# Editing a helical minibinder against an HscB homolog

A phenylalanine sits in the middle of this site, with methionine, leucine and tyrosine side chains nearby and polar residues around them. It belongs to the co-chaperone HscB homolog from Gammaproteobacteria, the target of a 63-residue minibinder. All structures and binding effects here are computed, and none has been tested experimentally.

Target sequence: MIDFDYFALFGVPPVFTQDLATLKARYLELQQTMHPDNFVNALAHERQLAISYAAAVNEAIKILSCPLQRAIYLLKIKGVDTESETDTQMPMAFLAEQMELREQLMDVSDESERITLENKINDAWQACEKGLTQTLDATPTDLPAARLWVRKMQFYARLREEVQLCLC

Starting binder: MNAEELEALLRRFLALVIAILKRRGKENSEFGIILVRPMKTQFEREIRRARARDRARRRRRHR

The two are predicted to dock like this:
């Protein structure tokens, strides 16, 4: 099985900051190049490799287009696990903020309040993106700080989903 | 698949990709270069890994 480097597939540097327009344009070109119609007369193993390559491209665009997933992937290739719960403690102030935001979510009674809360969460999400830029794209890279920003971003992703559904 | 078979597959696949790019007028484009160069590098790495696996299997078999 080929172990694809997702950044290399798109010809972009292995860093957190990426241009989404560039990624999307290269995705479209890759899909045209790897389209099954180009391989109808190829040998079976060649067609299987084209299928595997196309699947990798589809996974790569999904991972690299989302700041959270991009950061998780970048940390993974640098040897940092973000999925284990070992040794990661969130700051008490952060947890208190999370409880406050969840209480506000429970109190949302109209669309104006929902939008206000959603904007607050989106601002926090953007702060996490900035934190990831400052830690992952720095020299030297601050991997422990980047891991903490990923954890915070995961909390805000869950809150954003809940805010989007709360008046349904 | 042994390393020799893998190398033949990857060489043929790269040739197919280059032919596809040529038919589309993209062989010498920025995209064509960006696609082909990393693909060559990736394939060379996979071939080296396969050769290492073949050597390890021989050592275990001869024990």
């Amino acid at each position: 099985m080929i172990d694809f480097d997702y950044f290399a597939l798109f010809g972009v540097p292995p860093v957190f900051t990426q241009d989404l327009a560039t990624l999307k344009a290269r995705y479209l070109e890759l899909q045209q190049t790897m389209h099954p119609d180009n391989f109808v007369n190829a040998l079976a193993h060649e067609r299987q490799l084209a299928i595997s390559y196309a699947a990798a491209v589809n996974e790569a665009i999904k991972i690299l287009s989302c700041p959270l997933q991009r950061a998780i992937y970048l940390l993974k290739i640098k040897g940092v696990d973000t999925e284990s719960e070992t040794d990661t403690q969130m700051p008490m102030a952060f947890l208190a903020e999370q409880m406050e935001l969840r209480e506000q979510l429970m109190d949302v009674s109209d669309e104006s309040e929902r939008i206000t809360l959603e904007n607050k969460i989106n601002d926090a999400w953007q702060a996490c993106e900035k934190g990831l830029t400052q830690t992952l794209d720095a020299t030297p890279t601050d991997l422990p700080a980047a891991r903490l920003w990923v954890r915070k971003m995961q909390f805000y992703a869950r809150l954003r989903e809940e805010v989007q559904l709360c008046l349904c | 698949m042994n390393a020799e078979e893998l190398e033949a597959l990857l060489r043929r696949f790269l040739a197919l990709v280059i032919a596809i790019l040529k038919r589309r007028g993209k062989e010498n484009s920025e995209f064509g270069i960006i696609l082909v160069r990393p693909m060559k590098t990736q394939f060379e790495r996979e071939i080296r890994r396969a050769r290492a696996r073949d050597r390890a299997r021989r050592r275990r078999r001869h024990r």

That phenylalanine is target F39. In the starting model, the binder's first helix meets it with F13, L16 and I20, while the second helix runs past target L30 and Y53 toward the target's N-terminus. Each step edits the best binder so far, which I call the working design, and is compared with it.

## Step 1: Positions 24 and 34

The edits are R to T at position 24 and I to L at position 34. Binder R24, in the first helix, lies against target Q32 and hydrogen-bonds to it. I34, in the second, grazes target F10, G11 and R26. The predicted call: far worse.

T24 has no stable contact, and L34 skims target A8, G11 and R26. Either the lost hydrogen bond or leucine's different branching could be responsible. Both edits are dropped.

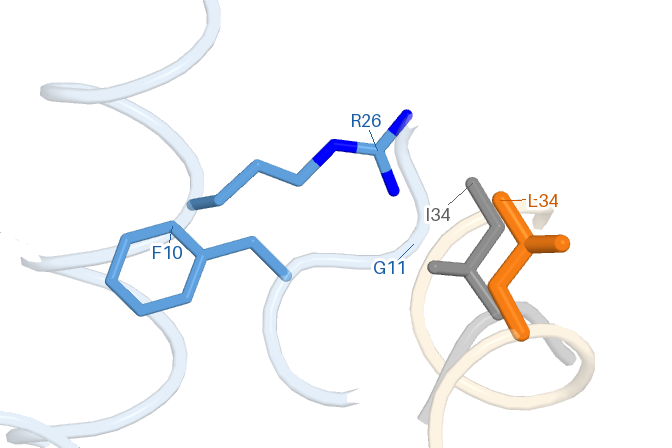
I to L at position 34 near target F10, G11 and R26, with the old side chain gray, the new one orange and target residues blue. Here and below, any dashes link polar atoms that lie close in one sampled model; some don't hold up in repeat predictions, and the text doesn't count them.

## Step 2: Position 45

R to N at position 45 changes a second-helix residue with no lasting target contact. The variant is predicted to bind far worse.

No reliable bound arrangement emerges, so contacts cannot explain the drop. Asparagine favors helices less than arginine does, which may contribute. R45 stays.

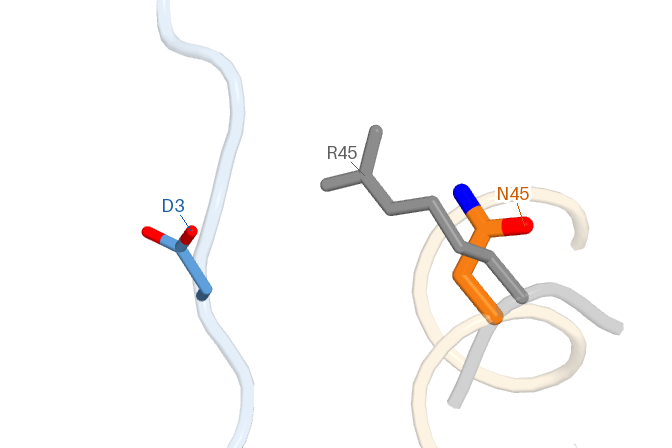
R to N at position 45 near target D3, with the variant overlaid on the working design's pose.

## Step 3: Position 21

L to F at position 21 enlarges a first-helix residue that only brushes target T33. Modeling suggests much poorer binding.

The variant cannot be placed on the target with confidence. A rigid ring may crowd the interface or the binder's own core, and L21 is retained.

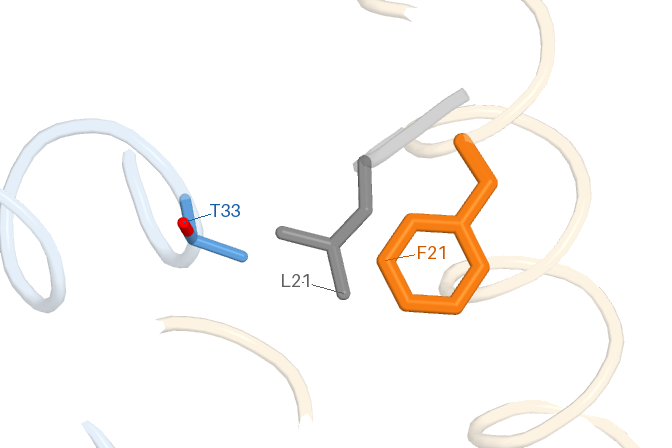
L to F at position 21 beside target T33, with the variant overlaid on the working design's pose.

## Step 4: Positions 20 and 46

This step pairs I to V at position 20 with E to D at position 46. Binder I20 rests on target T33, N38 and F39. Binder E46, in the second helix, touches target I2 and hydrogen-bonds to the backbone of target D3. With both shortened, binding is expected to increase.

V20 keeps target T33 and N38, while D46 has no settled partner and binder Q42 lets go of target I2 and D3. Binder F13 and F43 now meet target Y53, and binder L35 moves from that tyrosine to target M34. The binder may be trading peripheral contacts for a better seat on the hydrophobic patch. Neither edit can be credited alone, and both carry forward.

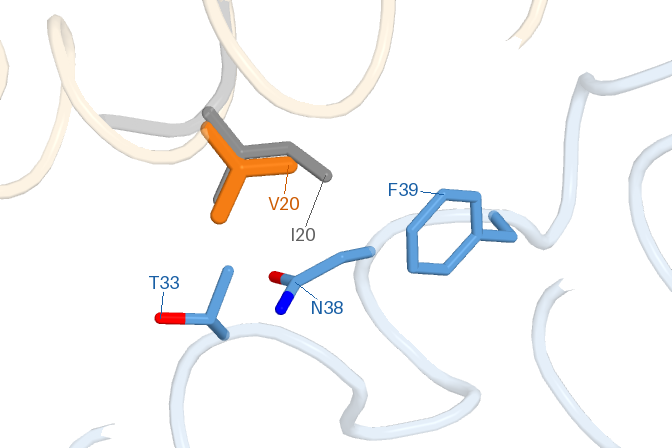
I to V at position 20 with target T33, N38 and F39.

## Step 5: Position 38

Next is P to A at position 38, within the second helix, where the proline now has no consistent target contact. The computed call: better.

A38 only grazes target A8. Elsewhere, binder L9, V17 and L21 gain contact with target L49, F39 and T33, respectively, while binder R12 loses its packing against target E46. Proline lacks the backbone NH needed for helical hydrogen bonding, so alanine probably helps through a more regular helix. A38 joins the working design.

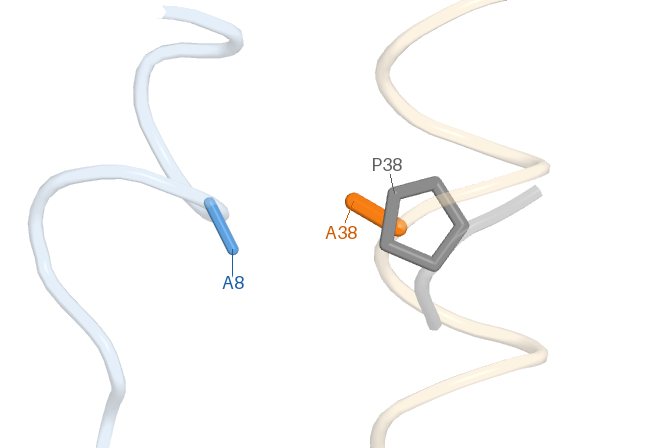
P to A at position 38 beside target A8.

## Step 6: Position 23

R to Q at position 23 removes a charge from the first helix, where the arginine lightly touches target N38. The variant is predicted to bind about as well.

Q23 makes no stable contact, suggesting that the original touch is worth little. The working design keeps R23.

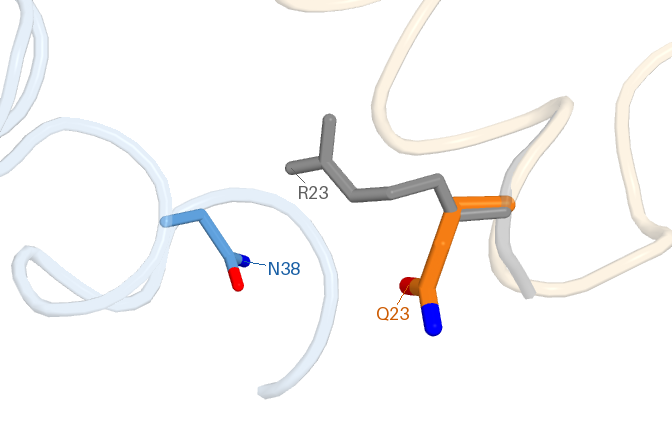
R to Q at position 23 near target N38.

## Step 7: Positions 16 and 31

The edits are L to P at position 16 and F to I at position 31. L16 lies on target F39 and E46, and F31, in the second helix, covers target E29 and L30. Evaluating the pair suggests far poorer binding.

The model finds no dependable placement. Proline probably disrupts the first helix, and losing the aromatic ring could also hurt, but the effects are not separated. Neither edit is kept.

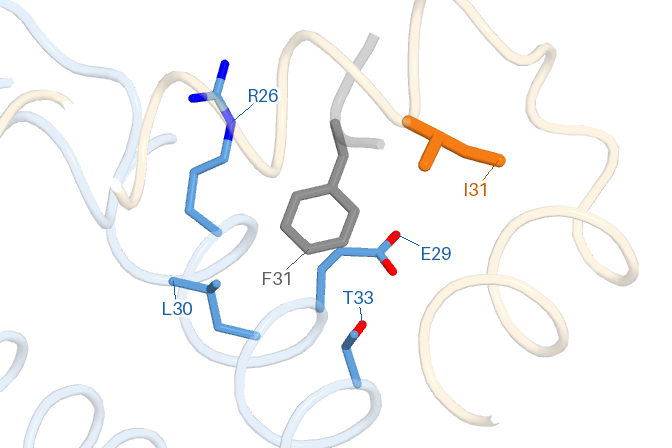
F to I at position 31 near target R26, E29, L30 and T33, with the variant overlaid on the working design's pose.

## Step 8: Position 1

M to N at position 1 alters the binder's N-terminal residue, which leans on target H45. Binding is expected to stay level with the working design.

The asparagine gives up that contact, which likely costs little at a mobile chain end. The methionine stays.

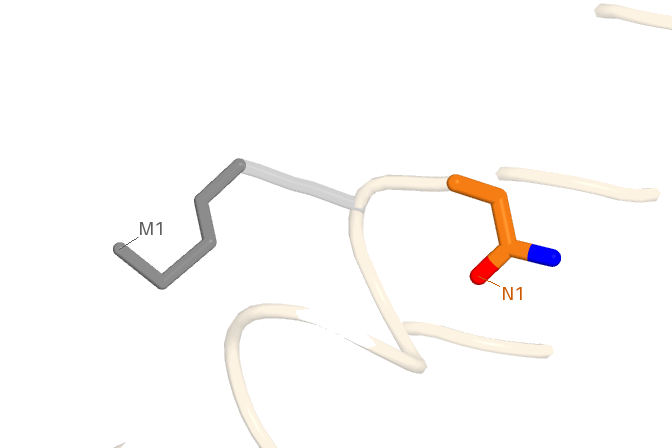
M to N at position 1, with the old binder overlaid on the new pose and no target residue close enough to draw.

## Step 9: Position 30

E to R at position 30 reverses a charge on the second helix, just within reach of target R26. The predicted call: no real difference.

R30 puts a positive charge near that arginine. Repulsion would be a reasonable worry, but flexible side chains and solvent may soften it. E30 remains.

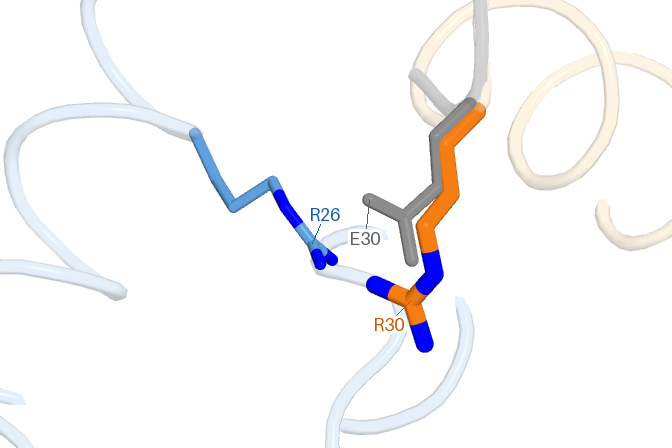
E to R at position 30 beside target R26.

## Step 10: Positions 24 and 46

R to T at position 24 returns, now with D to E at position 46. R24 hydrogen-bonds to target Q32, and D46 currently rests on target M1. This variant is modeled as binding about equally well.

T24 loses target Q32, while binder E46 recovers target I2 and the D3 backbone. Binder L9, F13 and K26 each shed some packing. The edits might offset each other, but the result hints that the position 34 edit drives the loss in step 1, albeit in a different background. The pair is not adopted.

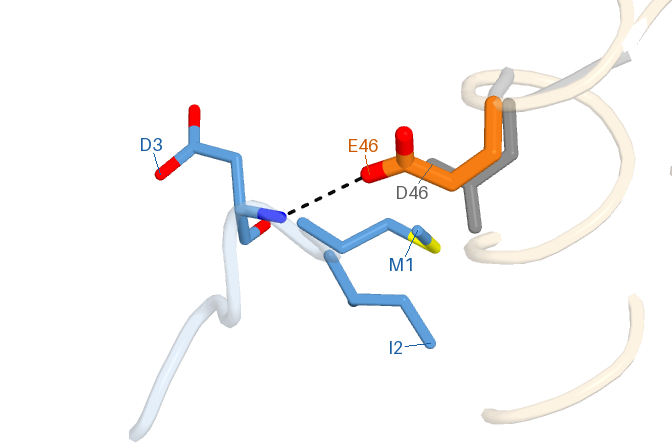
D to E at position 46 with target M1, I2 and D3.

## Step 11: Position 28

N to K at position 28 adds a charge in the loop between the helices, where asparagine has no regular target partner. The calculation suggests unchanged binding.

K28 finds no partner either, which probably explains the indifference. N28 is retained.

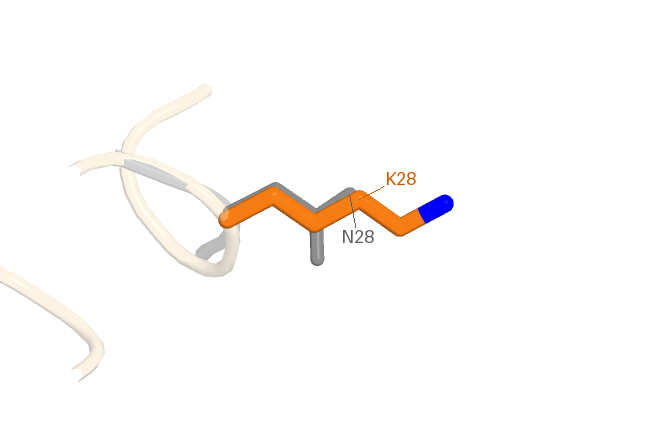
N to K at position 28, with no target residue close enough to draw.

## Step 12: Positions 30 and 31

Here E to W at position 30 accompanies F to Y at position 31. E30 skims target R26, and F31 sits against target E29 and L30. With both edits, binding is expected to decrease.

W30 still only skims target R26, while Y31 keeps both partners and adds that arginine. The contacts do not account for the loss. An exposed tryptophan or a poorly accommodated hydroxyl might, and both edits are set aside.

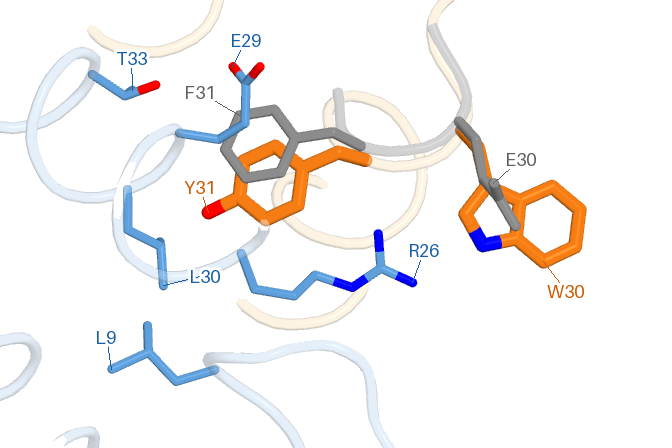
E to W at position 30 and F to Y at position 31, with target L9, R26, E29, L30 and T33.

## Step 13: Positions 16 and 24

The edits are L to M at position 16, over target F39 and E46, and R to Y at position 24, beside target Q32. The modeled call: about the same.

M16 keeps both contacts and adds target A42. Y24 lies on target Q32 but hydrogen-bonds to target N38 instead. Binder F13 and K26 lose packing on target E46 and E29, respectively, so gains and losses may cancel. The working design is unchanged.

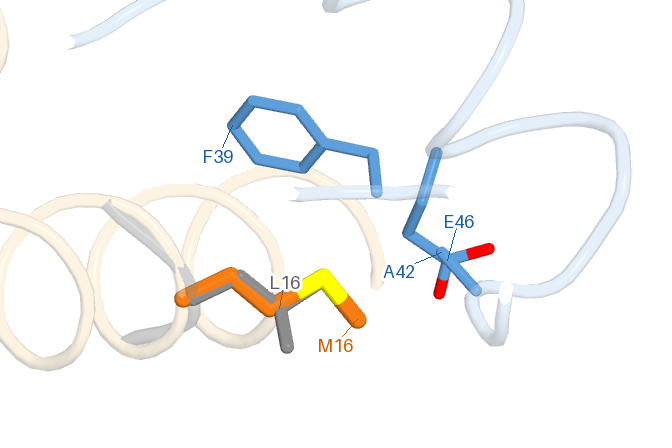
L to M at position 16 with target F39, A42 and E46.

## Step 14: Position 24

R to L at position 24 replaces the arginine that bonds to target Q32, this time as a lone edit. The variant is predicted to bind about as well.

L24 still touches target Q32 but cannot form the side-chain hydrogen bond, and binder K26 no longer packs against target E29. That hydrogen bond appears dispensable, perhaps because water competes for it. R24 stays.

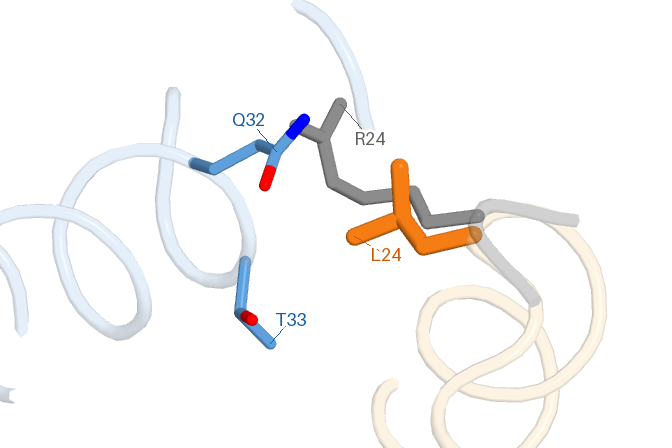
R to L at position 24 near target Q32 and T33.

## Step 15: Positions 13 and 20

This step combines F to Q at position 13 with V to Y at position 20. F13 nestles among target F39, E46, L49, A50 and Y53, and V20 now meets target T33, N38 and F39. Modeling points to much poorer binding.

No trustworthy complex results. Glutamine puts a polar amide into a largely hydrophobic patch, and tyrosine may be too bulky for valine's place. Either could suffice, and both are discarded.

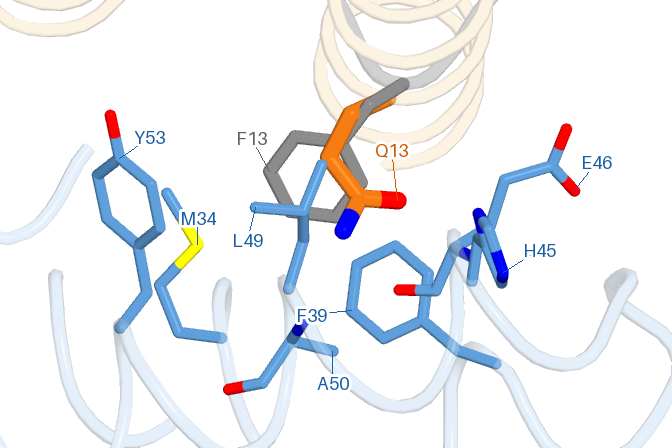
F to Q at position 13 among target residues including F39, L49, A50 and Y53, with the variant overlaid on the working design's pose.

## Step 16: Positions 9 and 24

L to V at position 9 comes with R to G at position 24, both in the first helix. L9 contacts target H45, E46 and L49, and R24 contacts target Q32. Binding is expected to hold level.

V9 keeps only target H45, G24 has no stable contact, and binder L21 and K26 lose packing. However, binder L10 reaches target L49 and binder R12 settles against target E46, which may compensate. Neither edit carries forward.

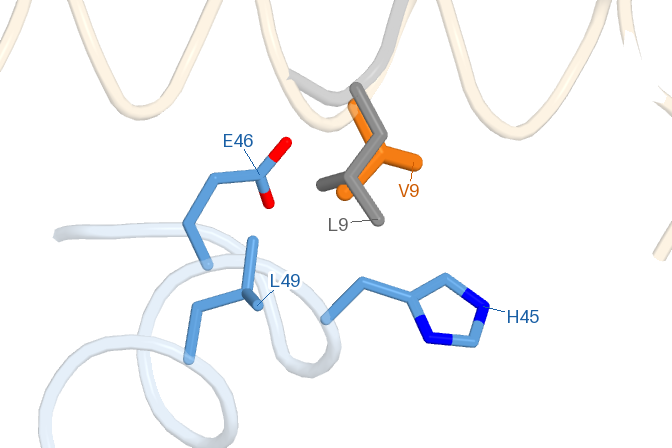
L to V at position 9 with target H45, E46 and L49.

## Step 17: Position 13

F to W at position 13 enlarges the ring lying among target F39, E46, L49, A50 and Y53. The predicted call: no appreciable difference.

W13 exchanges target E46 for M34 and keeps the rest, while binder V17 loses target F39 and binder F43 loses target Y53. The patch seems to accept a larger aromatic at some cost to other contacts. F13 remains.

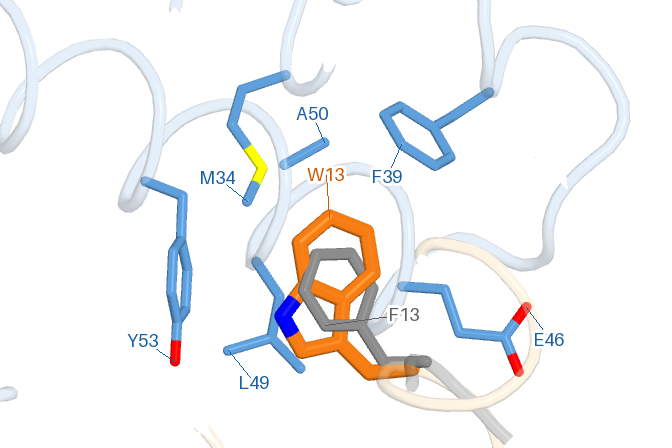
F to W at position 13 with target M34, F39, E46, L49, A50 and Y53.

## The best design and what the target wants

The best design comes from step 5 and carries I to V at position 20, P to A at position 38 and E to D at position 46. It is predicted to bind far better than the start, with a confidently modeled interface.

Final binder: MNAEELEALLRRFLALVIAVLKRRGKENSEFGIILVRAMKTQFERDIRRARARDRARRRRRHR

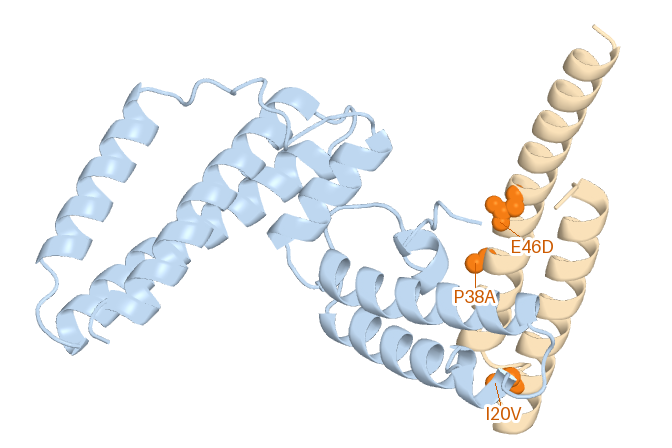
The final complex, with the target pale blue, the binder pale orange and side chains that differ from the start as orange spheres.

The predictions favor a hydrophobic face over target M34, F39, L49, A50 and Y53. On the binder's first helix, that means an aromatic at position 13, either F or W, supported by aliphatic residues at 16, 17, 20 and 21. Methionine appears acceptable at 16 and compact valine suits 20, though both are seen only in paired edits. On the second helix, F31, L35, M39 and F43 extend the face from target L30 to Y53, and alanine is preferred to proline at 38.

At the rim, binder R12 and K26 form modeled salt bridges with target E46 and E29, but no edit tests their value. Binder positions 1, 23, 24, 28 and 30 each accept a lone substitution with little predicted effect.

The predictions argue against proline within the helices, phenylalanine at 21 and asparagine at 45. Paired edits also counsel caution with a polar residue at 13, a bulky one at 20, W30 together with Y31, isoleucine at 31 and leucine at 34. Overall, they favor intact helices carrying nonpolar side chains sized to fit the surface around target F39.